The target is a DUF2442 domain-containing protein from Ignavibacteriota, possibly just one domain of it: MVFKIQNQIFNMSCVRYLLKVDSKDGKFFIGVFTNIDDKEFYFEYPTMQKRNDDWDRIDRELNPTFQFKDIAKS

The starting binder is a nanobody of 118 residues: QVQLQESGGGLVQAGGSLRLSCAASAALSDIDIIGWYRQAPGKERAAAAAAFRSGGTFAADSVKGRFTISRDNAKNTVYLQMNSLKPEDTAVYYCAAIFLSGGPRRYWGQGTQVTVSS

Predicted complex (target, then binder):
Amino acid sequence: MVFKIQNQIFNMSCVRYLLKVDSKDGKFFIGVFTNIDDKEFYFEYPTMQKRNDDWDRIDRELNPTFQFKDIAKS
Amino acid sequence: QVQLQESGGGLVQAGGSLRLSCAASAALSDIDIIGWYRQAPGKERAAAAAAFRSGGTFAADSVKGRFTISRDNAKNTVYLQMNSLKPEDTAVYYCAAIFLSGGPRRYWGQGTQVTVSS
Repeated sequence: MVFKIQNQIFNMSCVRYLLKVDSKDGKFFIGVFTNIDDKEFYFEYPTMQKRNDDWDRIDRELNPTFQFKDIAKS
Repeated sequence: QVQLQESGGGLVQAGGSLRLSCAASAALSDIDIIGWYRQAPGKERAAAAAAFRSGGTFAADSVKGRFTISRDNAKNTVYLQMNSLKPEDTAVYYCAAIFLSGGPRRYWGQGTQVTVSS
């Protein structure tokens, strides 16, 4: 099973966690933490809504078989 | 350049507790993600717990319910409270700080050894 973020394709077997995170300079990210050499990928979005739309799409594609950690909710 | 200084590691019996500290040279309000990775012997370094500038936290499934991350912004220090320790928690624990503004960057501390004996 794979999913796509901004033209990058990830195999679910390589993904440990997904995160929503907002940077101090007001940008919006999805982070992908992999199980390979502690590598992490951050995908920047121009608005919170576009980041959240992609997050919700990915969550729907993977639910119920994948545990999402939404750590950046505040 | 950000410097991170860990302390609080040591030897503890299974079931015991330790508290790790990580003092940062930058204000915690400037760091987007700060937390702890650990590397057990013969294994890759993996995220254990993290705190976000927005106030949220993350804990890996293997430590959830046992490890609690917290911060003291006045002291620029993040803490990892480790309870109900198991021999499997034996590792070098590294503090890491991640800045996302201006492109993602990650800085590491030197690491502190935690050894849990049975």

The site spans target strands carrying V21, S23, F29, F33, E40 and Y42, along with loops carrying K24, D25, D37 and D38. Numbering runs sequentially along each chain, without an antibody scheme. Every structure and every effect on binding here comes from computation, with nothing measured. Each mutant swaps binder residues in the reference, the best design so far.

## Mutant 1

Q: What do D32→R in CDR1, F52→M in CDR2 and I98→M in CDR3 do together?

A: The modelled interaction gets far weaker. In the reference, D32 hydrogen-bonds to the backbone of target K24, F52 lies against target L19, V21 and I71, and I98 meets target Y42. The mutant has no reliable pose. Arginine near a lysine may be unwelcome, but no single swap can be blamed.

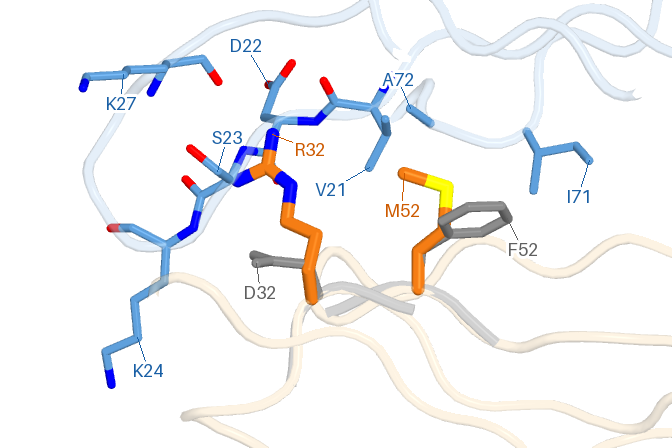
D32→R and F52→M overlaid on the reference pose near target V21, S23, K24 and I71, with old side chains gray, new ones orange and target residues blue. Each close-up shows one of several predicted models, with close polar atoms joined by dashes; the text goes by what most predictions agree on, which may be fewer bonds.

## Mutant 2

Q: How does F58→M in CDR2 fare?

A: Predicted binding is about the same, and the reference stays. The ring rests on target Y17, K69 and I71, while methionine reaches Y17 and L19. One greasy contact seems to stand in for another.

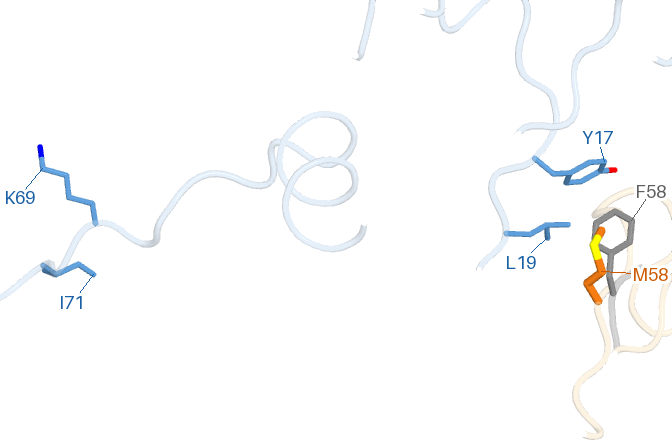
F58→M beside target Y17, L19, K69 and I71.

## Mutant 3

Q: What follows from S101→R in CDR3?

A: This mutant is far less likely to bind, by the model. Serine hydrogen-bonds to both the side chain and backbone of target D25. Arginine offers a complementary charge, yet the binder finds no settled placement, perhaps because this spot needs something short.

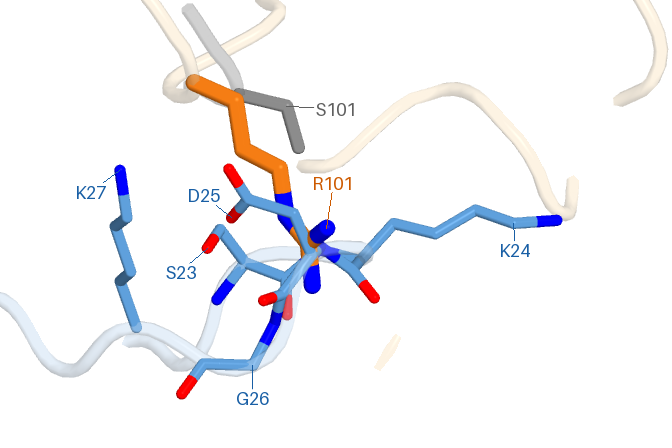
S101→R overlaid on the reference pose near target K24, D25 and K27.

## Mutant 4

Q: What about S54→D and G56→L in CDR2, with R106→L in CDR3?

A: The set is computed to be highly unfavorable, and the pose becomes uncertain. S54 and G56 only graze the target, whereas R106 forms salt bridges with target D38 and E40. Losing that charge is a plausible cause, though it is not isolated here.

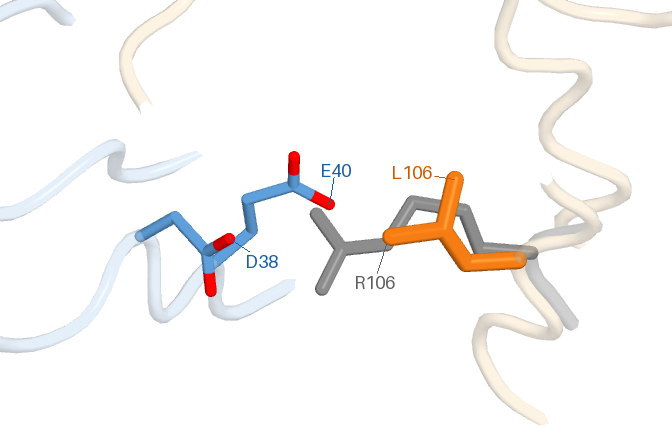
R106→L overlaid on the reference pose beside target D38 and E40.

## Mutant 5

Q: What happens with S29→G in CDR1, F58→I and I98→F?

A: The mutant is inferior by the score. Binder S29 only brushes target K24, but the other swaps reshape the packing against target Y17 and Y42. Without a dependable pose, their effects cannot be separated.

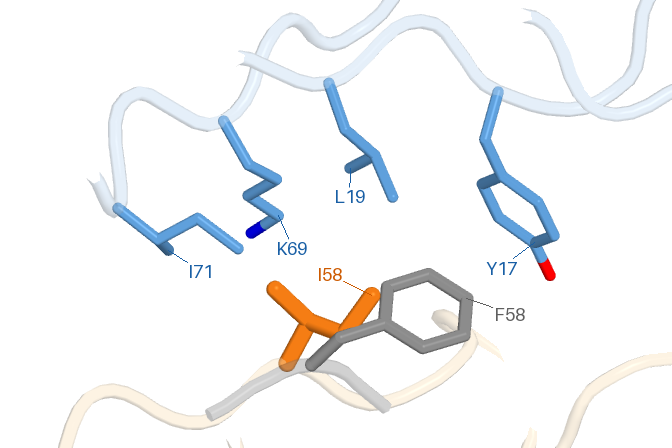
F58→I near target Y17, L19, K69 and I71.

## Mutant 6

Q: How does CDR3 take L100→F?

A: The modelled interaction weakens sharply. Leucine nestles among target V21, F29 and Y42. Phenylalanine is also hydrophobic but yields no trustworthy pose, suggesting that a flat, rigid ring fits this patch poorly.

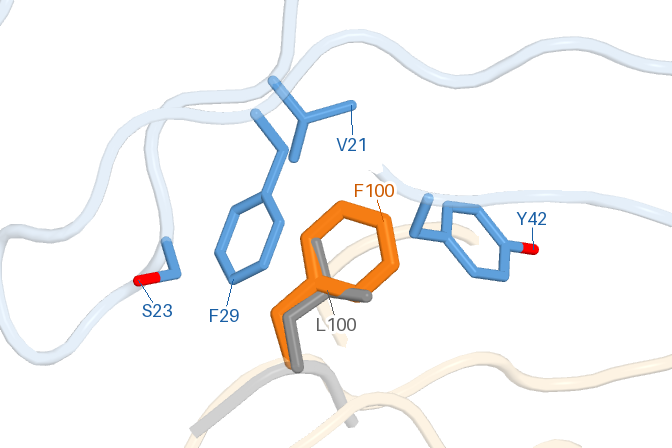
L100→F among target V21, S23, F29 and Y42.

## Mutant 7

Q: What does R53→S do in CDR2?

A: By the model, binding becomes less likely. Arginine hydrogen-bonds to the backbone of target D22 and S23 and leans on K24, while serine scarcely reaches them. Binder S101 also loses part of its hold on target D25, and a new contact between binder W108 and target D38 apparently cannot compensate.

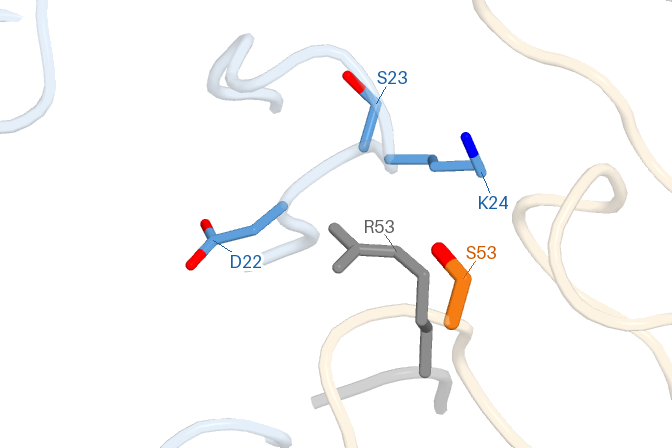
R53→S beside target D22, S23 and K24.

## Mutant 8

Q: Where does P104→L in CDR3 lead?

A: It is computed to be unfavorable. Both residues rest on target Y42, but binder R106 now loses its hydrogen bond and salt bridge to target D38. Proline may help by holding the loop in shape.

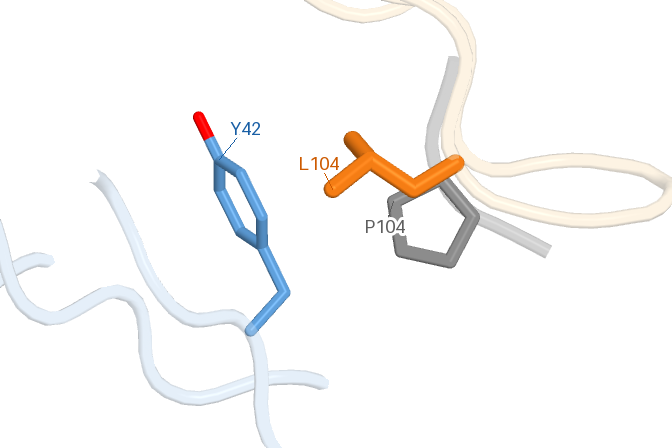
P104→L against target Y42.

## Mutant 9

Q: What is the effect of R106→N?

A: The modelled interaction gets weaker, with no clear pose. Asparagine can hydrogen-bond, but it is short and neutral and cannot replace the salt bridges to target D38 and E40. This acidic patch probably wants a positive charge.

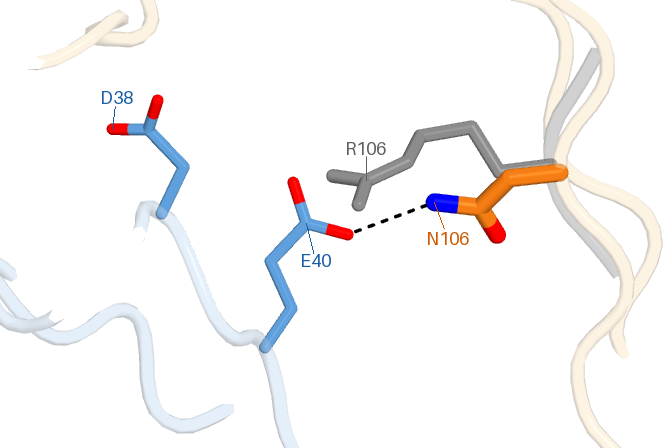
R106→N near target D38 and E40.

## Mutant 10

Q: And L100→W?

A: By the score, it is greatly inferior. Leucine's fit against target V21, F29 and Y42 gives way to an unresolved pose. As with phenylalanine, the ring may be too bulky.

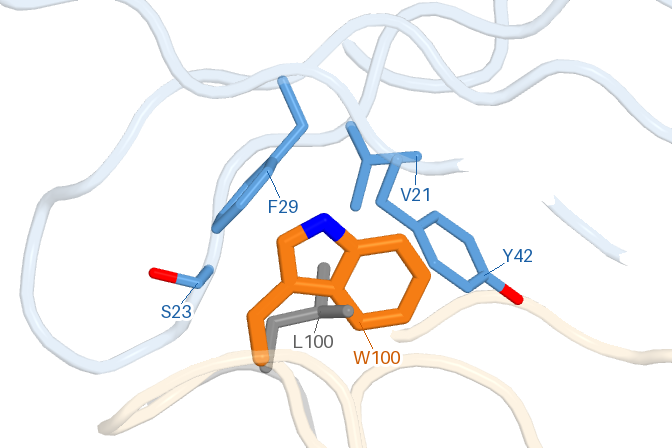
L100→W among target V21, S23, F29 and Y42.

## Mutant 11

Q: What comes of R53→K?

A: The model finds binding much less likely and cannot place the binder with confidence. Lysine keeps the charge but lacks the broad, forked tip with which arginine can engage the backbone of target D22 and S23. Charge alone seems insufficient, though the contacts do not explain why lysine suffers more than serine.

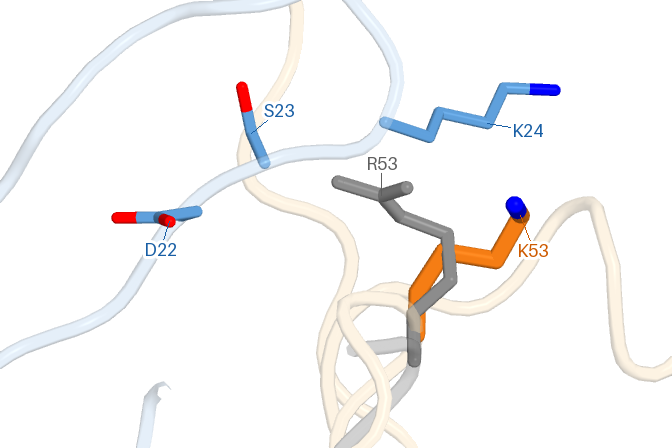
R53→K near target D22, S23 and K24.

## Mutant 12

Q: How do F52→L, S54→D and I98→T fare together?

A: The modelled interaction gets stronger, and this mutant becomes the reference. L52 touches target L19, K20 and V21 only lightly, D54 has no lasting contact, and T98 still meets target Y42. Binder F58 and W108 gain contacts with target F33 and D38, respectively, while binder S101 loses its bond to the D25 backbone. The binder may be seated slightly differently, but this mutant alone cannot credit any one swap.

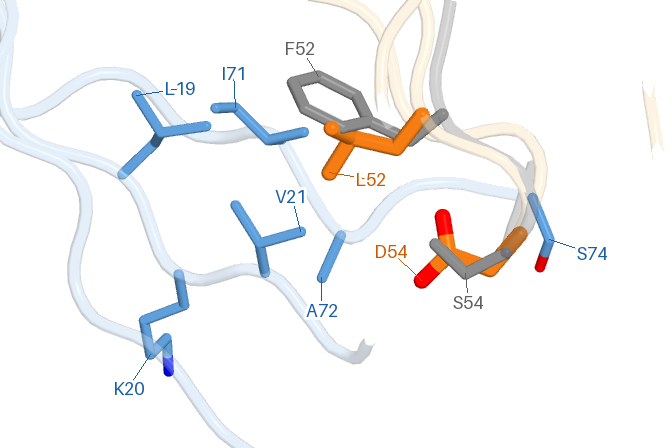
F52→L and S54→D near target L19, K20, V21, I71 and S74.

## Mutant 13

Q: What does D30→W bring to CDR1?

A: Computed binding hardly changes, so the swap is not kept. A salt bridge to target K24 gives way to a ring lying against that lysine, and binder E44 no longer sits close to the like charge of target D37. The gains and losses seem to balance.

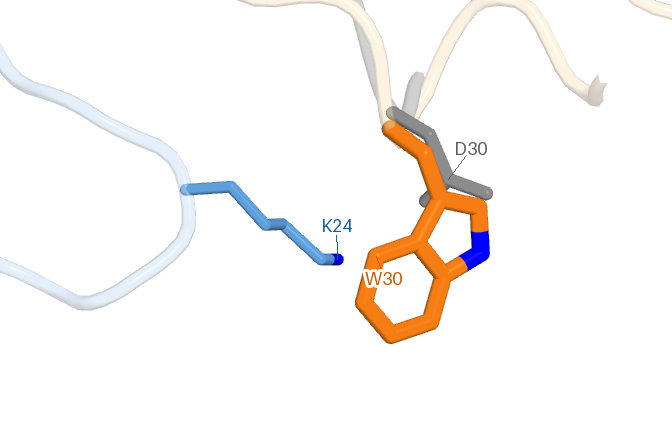
D30→W beside target K24.

## Mutant 14

Q: What if L52→F restores the starting residue?

A: The result is inferior by the score. The ring presses on target V21 and I71 more than leucine does, yet binder F58 loses target F33. Leucine therefore appears to contribute to the gain in mutant 12, perhaps by letting its neighbors settle.

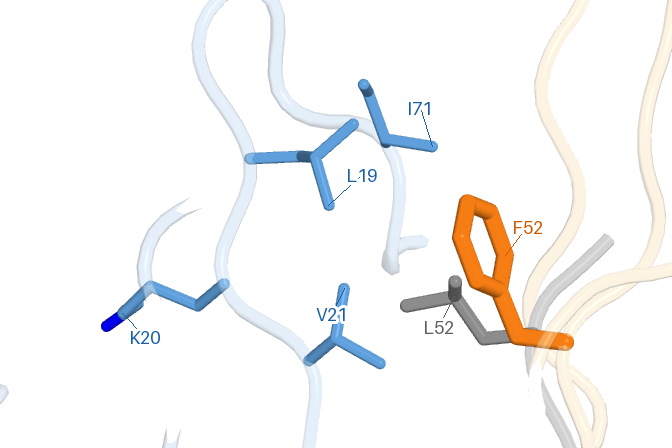
L52→F near target L19, K20, V21 and I71.

## Mutant 15

Q: How does L100→G turn out?

A: It is computed to be very unfavorable, leaving no convincing pose. Glycine removes the side chain that now touches target V21, S23, F29 and Y42. With both larger and smaller residues faring badly, this patch seems to select for leucine's size and shape.

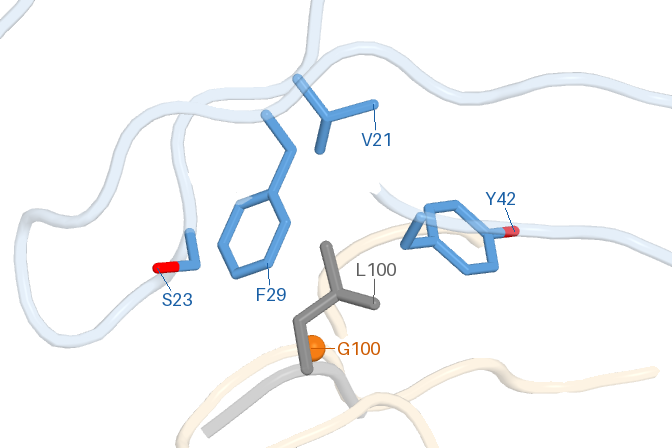
L100→G overlaid on the reference pose among target V21, S23, F29 and Y42.

## Mutant 16

Q: What results from S29→T, D30→N and F58→L?

A: The modelled interaction is weaker. T29 skims target K24 as serine does, N30 gives up the salt bridge to it, and L58 keeps target Y17 and I71 but misses F33. Either loss could matter.

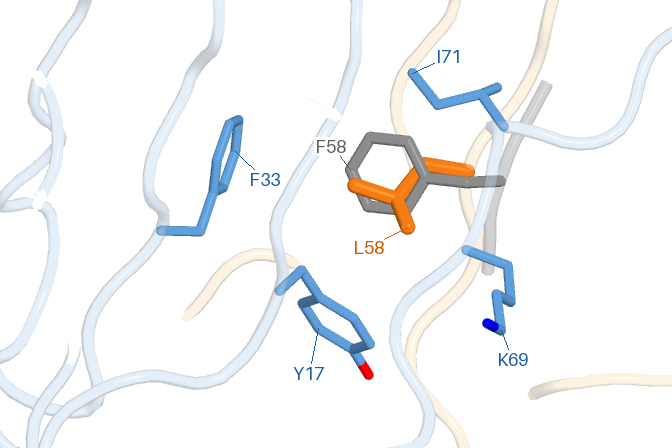
F58→L near target Y17, F33, K69 and I71.

## Mutant 17

Q: What happens with R106→K?

A: This mutant is more likely to bind, by the model, and takes over as the reference. Lysine keeps the salt bridge to target E40 and drops the hydrogen bond to the D38 backbone, while binder R45 gains packing against D38. Unlike leucine or asparagine, it preserves the charge, and its slimmer tip may leave R45 more room.

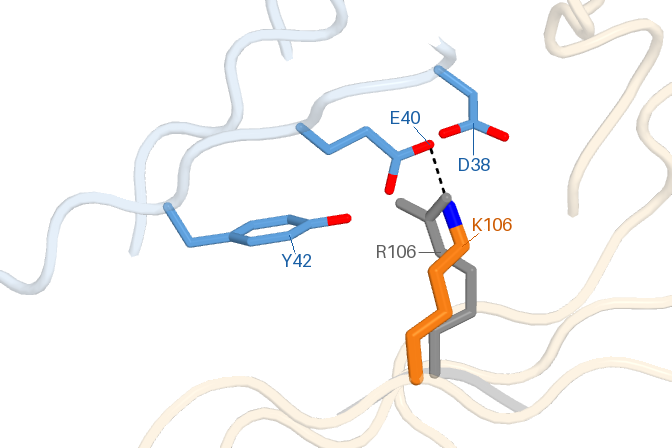
R106→K beside target D38, E40 and Y42.

## Mutant 18

Q: What does D54→P do in CDR2?

A: It is superior by the score and is carried forward. Aspartate just brushes target S74, whereas proline rests on target D22. Binder R53 trades its earlier hydrogen bonds for a backbone-to-backbone bond with D22, and binder L100 loses target S23. In the framework, E44 gains a salt bridge to target R16, and A47 meets target F33. Proline may help by stiffening the loop and removing a negative charge near D22.

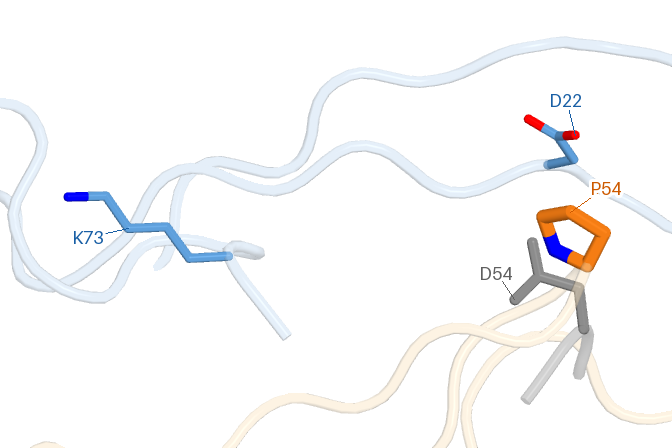
D54→P near target D22 and K73.

## The final design

Mutant 18 is the best overall. It differs from the start by F52→L, S54→P, I98→T and R106→K, and its modelled interaction is far stronger, with a confidently predicted interface.

Its sequence is: QVQLQESGGGLVQAGGSLRLSCAASAALSDIDIIGWYRQAPGKERAAAAAALRPGGTFAADSVKGRFTISRDNAKNTVYLQMNSLKPEDTAVYYCAATFLSGGPRKYWGQGTQVTVSS

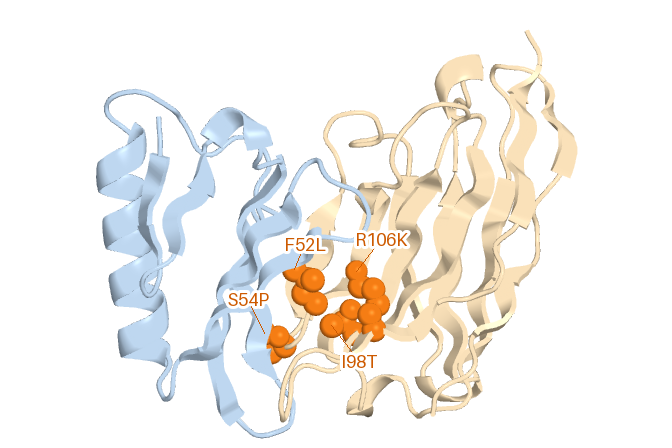
The final complex, with the target pale blue, the binder pale orange and side chains that differ from the start as orange spheres.

## What the target wants

The predictions favor a medium-sized hydrophobic side chain, leucine, at binder position 100, against target V21, F29 and Y42. Binder I33, T98 and P104 also surround Y42. Along target D22 to D25, the preferred residues are arginine at 53, proline at 54 and serine at 101. Target E40 calls for a positive charge at 106, with lysine ahead of arginine, while framework Y37, E44 and R45 add polar contacts.

Leucine is preferred to phenylalanine at 52. There is some latitude at 58, where methionine matches phenylalanine, and at 30, where tryptophan matches aspartate. The model disfavors aromatic rings or glycine at 100, arginine at 101, leucine at 104, serine or lysine at 53, and a neutral residue at 106.